Scientist: The target is the small ribosomal subunit protein bS6 from Alphaproteobacteria: MPNYEHVFICRQDLTSAQAETIAEEFKGTLIDNGGKVFGTEYWGLRSIAYRMNKNRKGHYFMFKSESNSKAVAEMERLMNIHEDIMRFLTIKVKEHADGDSIMMNNKSKDDEERV

The starting nanobody, numbered sequentially rather than by an antibody scheme, is: QVQLVESGGGSVQAGGSLRLSCAASGQTLENYNIGWFRQAPGKEREGVAALIPEFDLIYYADSVKGRFTVSLDNAKNTVYLQMNSLKPEDTALYYCAAQEVKLGGRFEPGDFKYWGQGTQVTVSA

The two are predicted to dock like this:
């Protein structure tokens, strides 16, 4: 099965606990449809740098998976209709890196360094 | 609706550097996800980098991480690809591409609607 990094961003007025609950629900969707999840990262409540109308923040999550196309499509379908999701990204990767991403090292800073 | 024009290609020896530009007109690039792609002769077009300006996210292909850097100049409505430590394997026609921002994003060539004409990069041993 292909490897993926999934980034999604929840609206800022959620608590981190509420956003974590949403993250667990989407991981559950992947697993229930035959995918595997190898790691989850919460990147924090972060500023969104390139906005047209105002500066806002979002709760950033990343999780690493090995999934089939049907499992990914079902999760994406549910993300598309979820009112708290601002954006989601599906990035196909060759292999998962060991350890934390660079974003974990910088999650306490506003206007984080680009990954 | 958005028009993209790449420039800055050329010939360089291995270990050299080039900076590619992708100038946009018609729409501001802040409202698009941007990709750099390349195609070597006889090969499929492959992703080099993706830039998501709304969330300040950049992803690089593993083959170029640490050597290539993407930046956006909003005032000039231009995306740059700085290519350092160039290798013969980097020889390709390089394309800038854009897709309209949607709730979900994928970054394969088929997910991009707007393309520039391409600029040739040739790296000799």
């Amino acid at each position: 099965m292909p490897n993926y990094e999934h980034v999604f961003i929840c609206r800022q007025d959620l608590t981190s606990a509420q956003a974590e609950t949403i993250a667990e629900e989407f991981k559950g969707t992947l697993i229930d449809n035959g995918g595997k999840v190898f790691g989850t990262e919460y990147w924090g409540l972060r500023s969104i740098a390139y906005r047209m109308n105002k500066n806002r923040k979002g709760h950033y999550f990343m999780f690493k998976s090995e999934s089939n196309s049907k499992a990914v499509a079902e999760m994406e379908r549910l993300m598309n209709i979820h009112e708290d999701i601002m954006r989601f990204l599906t990035i196909k990767v060759k292999e998962h890196a060991d350890g934390d991403s660079i974003m974990m090292n910088n999650k306490s800073k506003d206007d984080e360094e680009r990954v | 609706q958005v028009q993209l024009v790449e420039s800055g290609g050329g010939s360089v020896q291995a270990g050299g550097s080039l900076r590619l530009s992708c100038a946009a007109s018609g729409q501001t690039l802040e409202n698009y996800n941007i990709g750099w792609f390349r195609q070597a002769p006889g090969k499929e077009r492959e992703g080099v980098a993706a830039l998501i300006p709304e969330f300040d996210l950049i992803y690089y292909a593993d083959s170029v991480k640490g050597r290539f850097t993407v930046s956006l100049d909003n005032a000039k409505n231009t995306v740059y690809l700085q290519m350092n430590s160039l290798k013969p394997e980097d020889t390709a026609l390089y394309y800038c591409a854009a897709q309209e921002v949607k709730l979900g994003g994928r970054f394969e060539p088929g997910d991009f609607k707007y393309w520039g004409q391409g600029t040739q990069v040739t790296v000799s041993a």

Where do they meet?

Colleague: The binder's CDR2 covers a largely hydrophobic patch including the target's Ile9, Ile48 and Leu89, beside Arg87. CDR3 pairs with the target's strand at Phe88 and Thr90. All structures and binding changes here are computed, not measured in a lab.

Scientist: Take that nanobody as the reference. Would a mutant with tryptophan in place of Glu30, and isoleucine in place of both Glu54 and Gly104, outcompete it?

Colleague: No, it is predicted to lose badly, with no reliable pose. Glu30 and Gly104 only graze the target, whereas Glu54 forms a salt bridge with its Arg87. Isoleucine cannot, which may contribute.

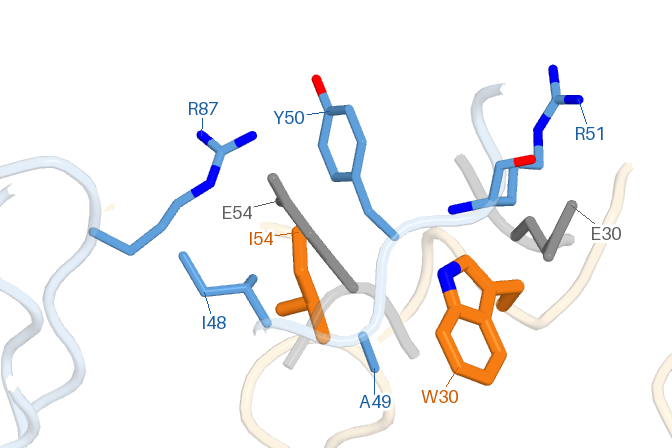
Isoleucine replacing Glu54 and tryptophan replacing Glu30 near the target's Arg87 and Arg51, with old side chains gray, new ones orange and target residues blue. Dashes in these pictures mark polar contacts in a single prediction; the text goes by what most predictions agree on, which may be fewer bonds.

Scientist: How do phenylalanine in place of Glu54, tryptophan in place of Leu103 and histidine in place of Gly105 change binding?

Colleague: They erode predicted binding. Phe54 trades the salt bridge for packing, Trp103 loses the target's Met86, and neighbouring CDR3 contacts fall away, although His105 keeps the strand pairing. The blame cannot be divided.

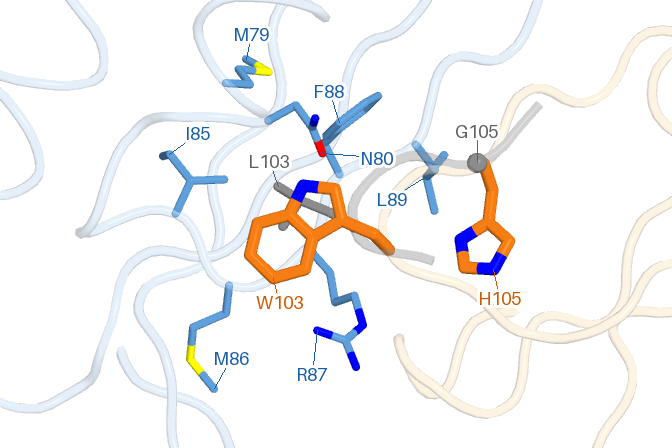
Tryptophan replacing Leu103 and histidine replacing Gly105, by the target's Asn80, Ile85 and Phe88.

Scientist: With arginine in place of Pro53, would the binder lose grip?

Colleague: Yes, its modelled grip loosens. Both residues merely brush the target's Tyr50, but the pose shifts and CDR3 loses packing on the target's Ile85 and Arg87, suggesting an indirect effect.

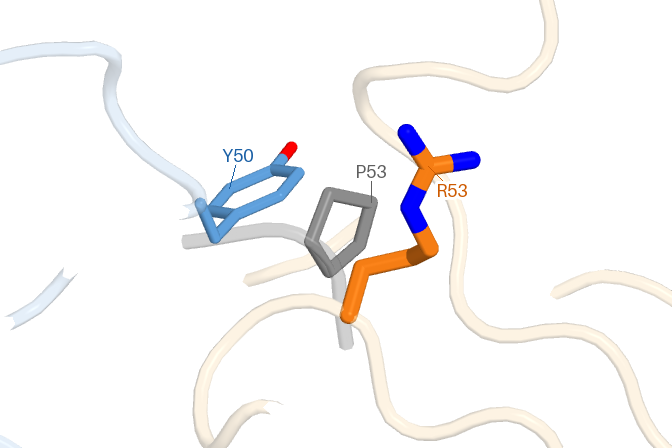
Arginine replacing Pro53, near the target's Tyr50.

Scientist: Is binding diminished with aspartate in place of Glu54 and leucine in place of Ile58?

Colleague: Yes, it is predicted to be. The shorter Asp54 keeps the salt bridge but loses packing on the target's Ile48, while Leu58 hardly makes contact. Keeping the charge is apparently not enough.

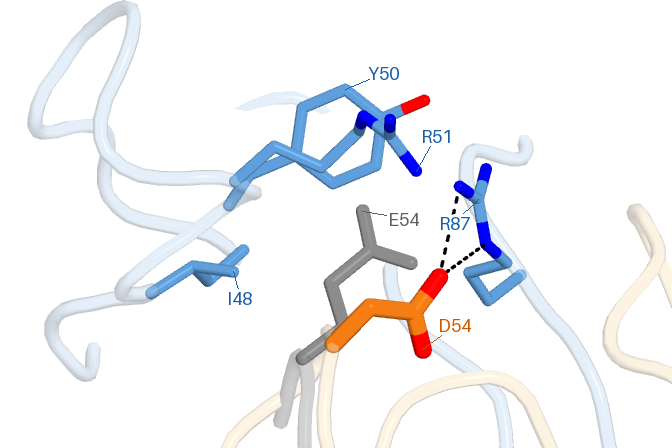
Aspartate replacing Glu54, near the target's Ile48 and Arg87.

Scientist: With tryptophan in place of Phe55, and valine in place of both Asp56 and Phe107, does the binder hold on differently?

Colleague: Not really; the prediction is about the same. On the target, Trp55 gains Val7, Phe88 and Leu89 but loses Ile48, Val56 leaves Tyr50, and Val107 contacts Ile91 instead of Leu89. Gains and losses may cancel. The reference stays.

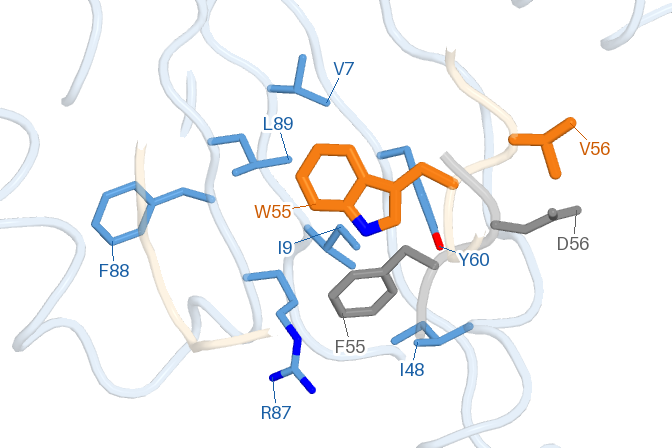
Tryptophan replacing Phe55 and valine replacing Asp56, by the target's Val7, Ile9 and Leu89.

Scientist: Would leucine in place of Glu54 and methionine in place of Tyr59 tighten or loosen the grip?

Colleague: Loosen it greatly, by prediction, leaving no dependable pose. The mutant gives up both the salt bridge partner for the target's Arg87 and the ring resting on its Ile91. Either could matter.

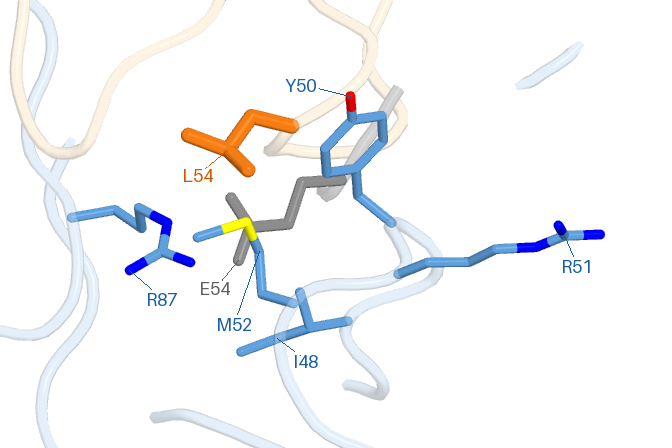
Leucine replacing Glu54, near the target's Ile48 and Arg87.

Scientist: Would phenylalanine in place of Ile52, with lysine in place of Leu103, outcompete the reference?

Colleague: Yes, plausibly it would, the predictions say. Phe52 keeps the target's Leu89 and adds Ile91. Lys103 preserves leucine's packing and strand pairing while hydrogen bonding to the target's backbone at Met79, Asn80, His82 and Ile85. Carbonyls around a helix end generally suit a positive amine, though either replacement could drive the gain. This mutant becomes the reference.

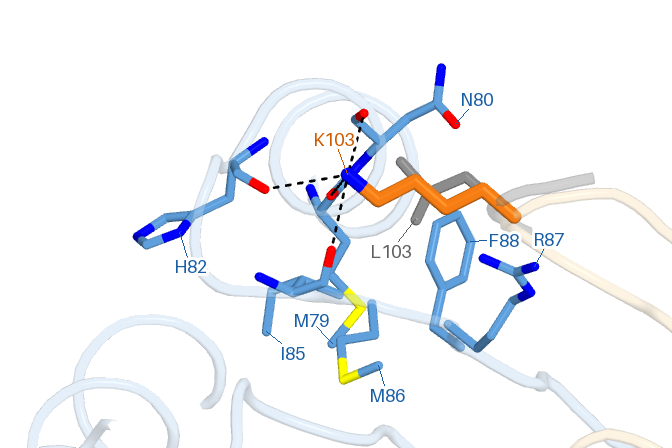
Lysine replacing Leu103, by the target's Met79, Asn80, His82 and Ile85.

Scientist: What does leucine in place of Phe55 do to binding?

Colleague: It boosts predicted binding. Leu55 gives up the target's Val7 and Leu89 but keeps Ile9, Arg87, Phe88 and a backbone hydrogen bond to Tyr60. Lost contacts do not explain a gain; perhaps leucine fits more comfortably. It joins the reference.

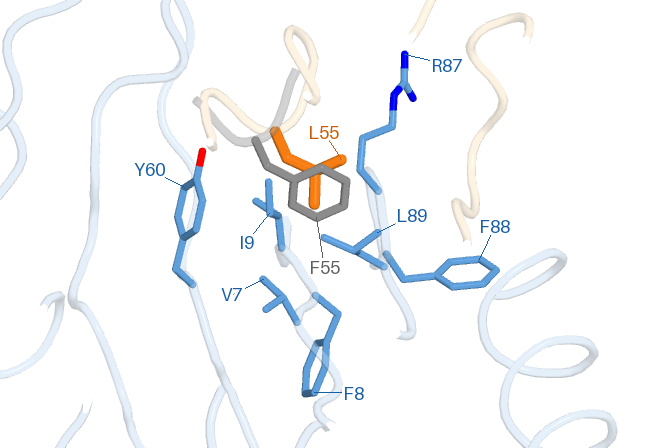
Leucine replacing Phe55, by the target's Ile9, Tyr60 and Phe88.

Scientist: Would serine in place of Glu30 cost any grip?

Colleague: No, the computed grip stays about the same. Packing on the target's Met52 gives way to a glancing touch on Arg51, so that packing seems dispensable. The reference keeps Glu30.

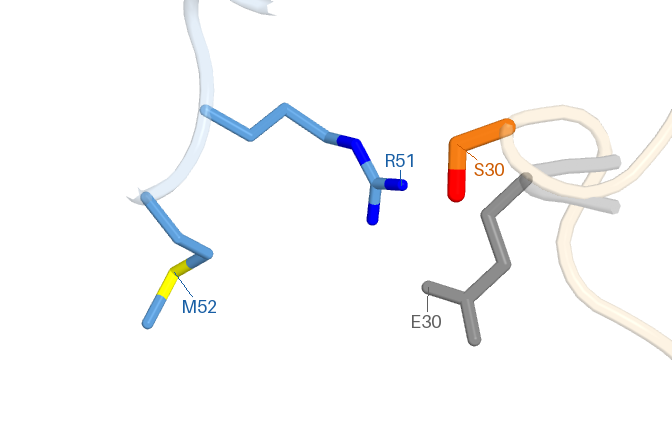
Serine replacing Glu30, near the target's Arg51 and Met52.

Scientist: Is binding diminished with leucine in place of Glu54 and valine in place of Leu55?

Colleague: Yes, sharply, in the prediction. Leu54 abandons the target's Arg87 for Tyr50, and the shorter Val55 loses the target's Phe88. Every mutant so far with a hydrophobic residue 54 fares poorly, though each carries other replacements.

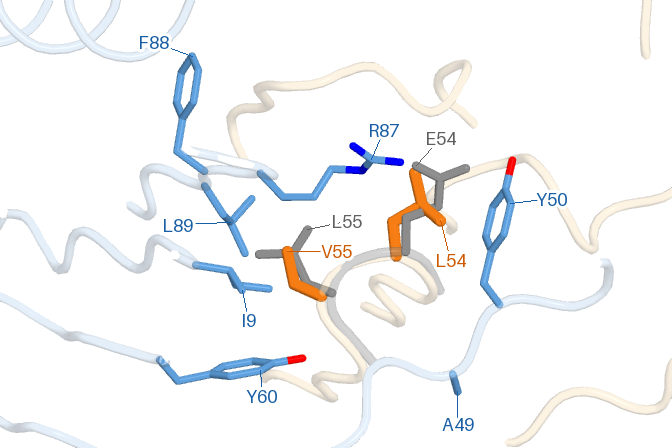
Valine replacing Leu55 and leucine replacing Glu54, near the target's Tyr50, Arg87 and Phe88.

Scientist: Does the hold change with tryptophan in place of both Leu29 and Leu57?

Colleague: Yes, the binder is predicted to lose hold. Residue 29 has no stable contact either way. Trp57 extends from the target's Val7 and Trp43 to Leu89, Ile91 and Met103, but Leu55 loses its contacts with the target's Tyr60 and Phe88. The bulk may displace its neighbours.

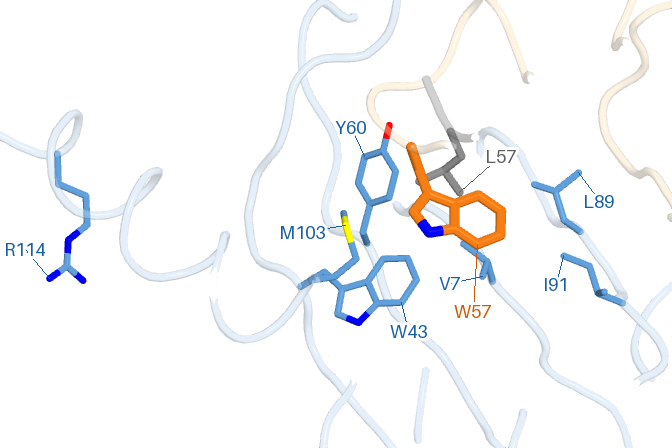
Tryptophan replacing Leu57, by the target's Val7, Trp43 and Met103.

Scientist: Would phenylalanine in place of Leu55, tyrosine in place of Lys102 and glutamate in place of Gly105 tighten or loosen the grip?

Colleague: Loosen it, as modelled. Phe55 regains the target's Val7 and Leu89 but loses the hydrogen bond to Tyr60. Residue 102 stays peripheral and Glu105 keeps the strand pairing. This fits the earlier preference for leucine at 55, without isolating it.

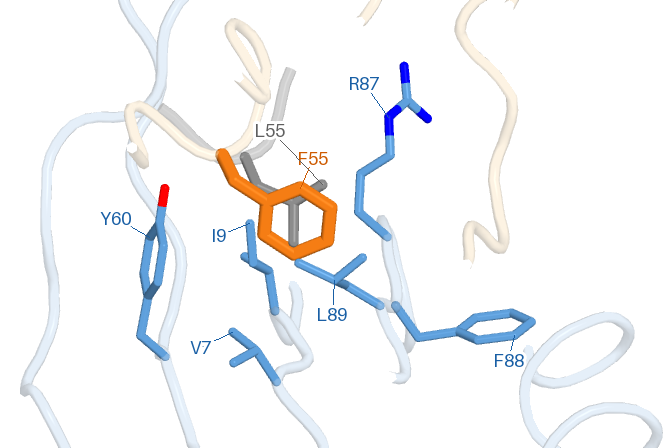
Phenylalanine replacing Leu55, by the target's Val7, Tyr60 and Leu89.

Scientist: Would alanine in place of Pro53, serine in place of Glu54 and valine in place of Gly105 outcompete the reference?

Colleague: Yes, they are predicted to. Ala53 lets go of the target's Tyr50, and Ser54 swaps the salt bridge with Arg87 for a hydrogen bond involving backbone. Val105 keeps the strand pairing and adds packing on the target's Leu89, while Phe107 gains backbone pairing with its Thr90. The salt bridge seems replaceable here, though no replacement earns sole credit. All three enter the reference.

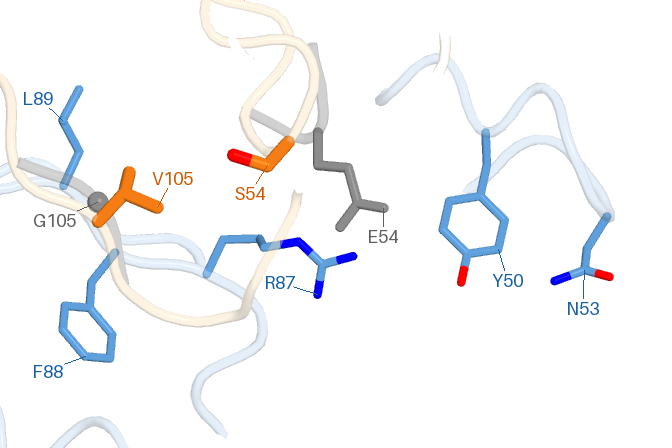
Valine replacing Gly105 and serine replacing Glu54, by the target's Arg87, Phe88 and Leu89.

Scientist: How do threonine in place of Ser54, alanine in place of Tyr59 and leucine in place of Phe107 affect binding?

Colleague: They erode predicted binding severely. Thr54 still hydrogen bonds to the target's Arg87, but packing on its Ile91 goes with the two rings, residue 107 stops pairing with its Thr90, and the pose shifts. Those rings may help seat the binder.

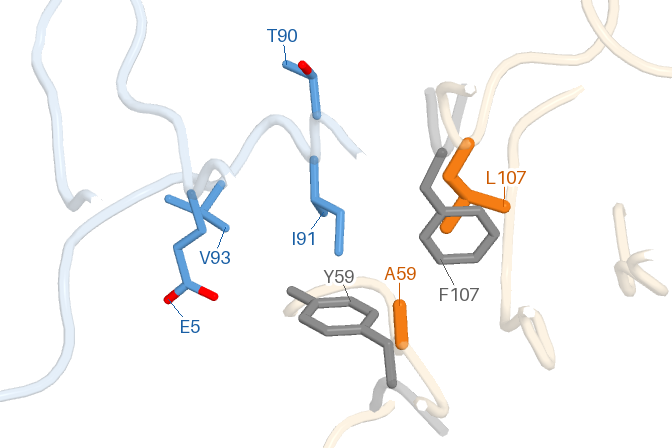
Leucine replacing Phe107 and alanine replacing Tyr59, near the target's Thr90 and Ile91.

Scientist: On the current reference, would serine in place of Glu30 cost grip?

Colleague: No, the expected grip is much the same. Glu30 now has no lasting contact, and serine only skims the target's Tyr50.

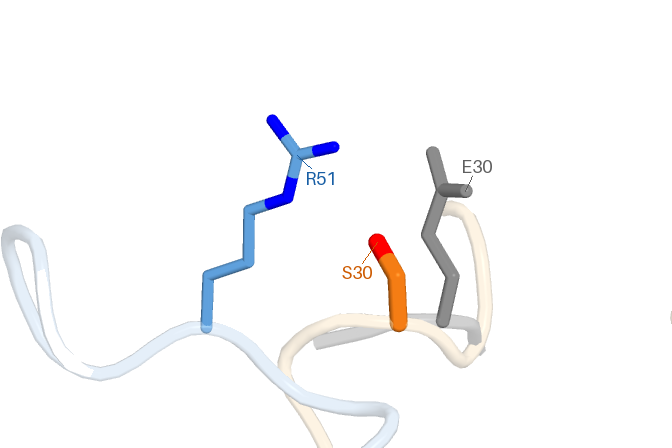
Serine replacing Glu30, near the target's Arg51.

Scientist: Is binding diminished with glutamine in place of Lys102?

Colleague: No, predicted binding is essentially unchanged. Both residues scarcely reach the target's Arg87, so the charge probably matters little. The reference stands.

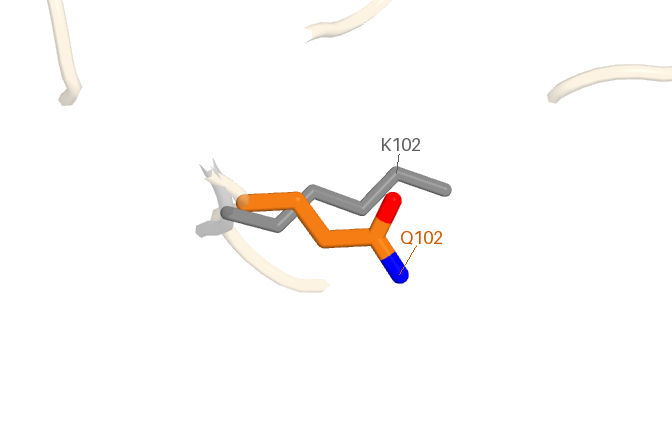
Glutamine replacing Lys102, with no target residue close enough to be drawn.

Scientist: Which design comes out best overall?

Colleague: The one carrying Phe52, Ala53, Ser54, Leu55, Lys103 and Val105. It has a confidently modelled interface and is predicted to bind far better than the start: QVQLVESGGGSVQAGGSLRLSCAASGQTLENYNIGWFRQAPGKEREGVAALFASLDLIYYADSVKGRFTVSLDNAKNTVYLQMNSLKPEDTALYYCAAQEVKKGVRFEPGDFKYWGQGTQVTVSA

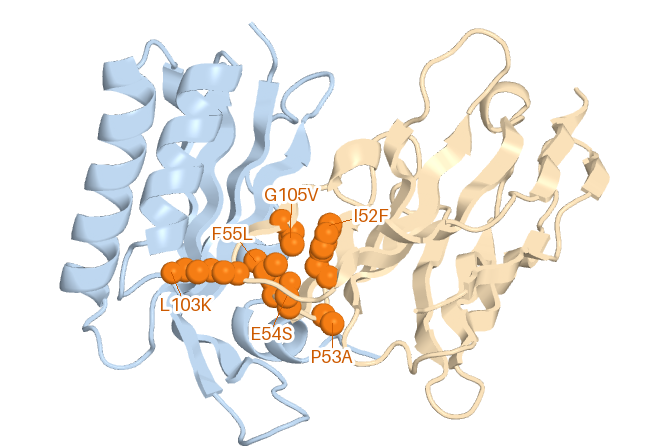
The whole final complex, with the target pale blue, the binder pale orange and side chains that differ from the start as orange spheres.

Scientist: So what does this target want from a binder?

Colleague: The predictions favor CDR3 backbone pairing with the target's Phe88 and Thr90, through binder residues 103, 105 and 107. Around that, they favor lysine at 103 reaching the target's backbone from Met79 to Ile85, and a compact hydrophobic residue at 105 on its Leu89. The binder's Arg106 keeps a salt bridge to the target's Glu76.

Over the target's hydrophobic patch, they favor leucines at binder positions 55 and 57, and aromatic rings at 52, 59 and 107 covering the target's Leu89 and Ile91. Beside its Arg87, serine or glutamate at 54 appears in the better designs. Binder positions 30 and 102 tolerate the polar replacements tried.

They disfavor arginine at 53 and mutants with a hydrophobic residue at 54, tryptophan at 57 or no ring at 59. Only the lessons of arginine at 53, leucine at 55 and positions 30 and 102 rest on single replacements, so the others are less certain.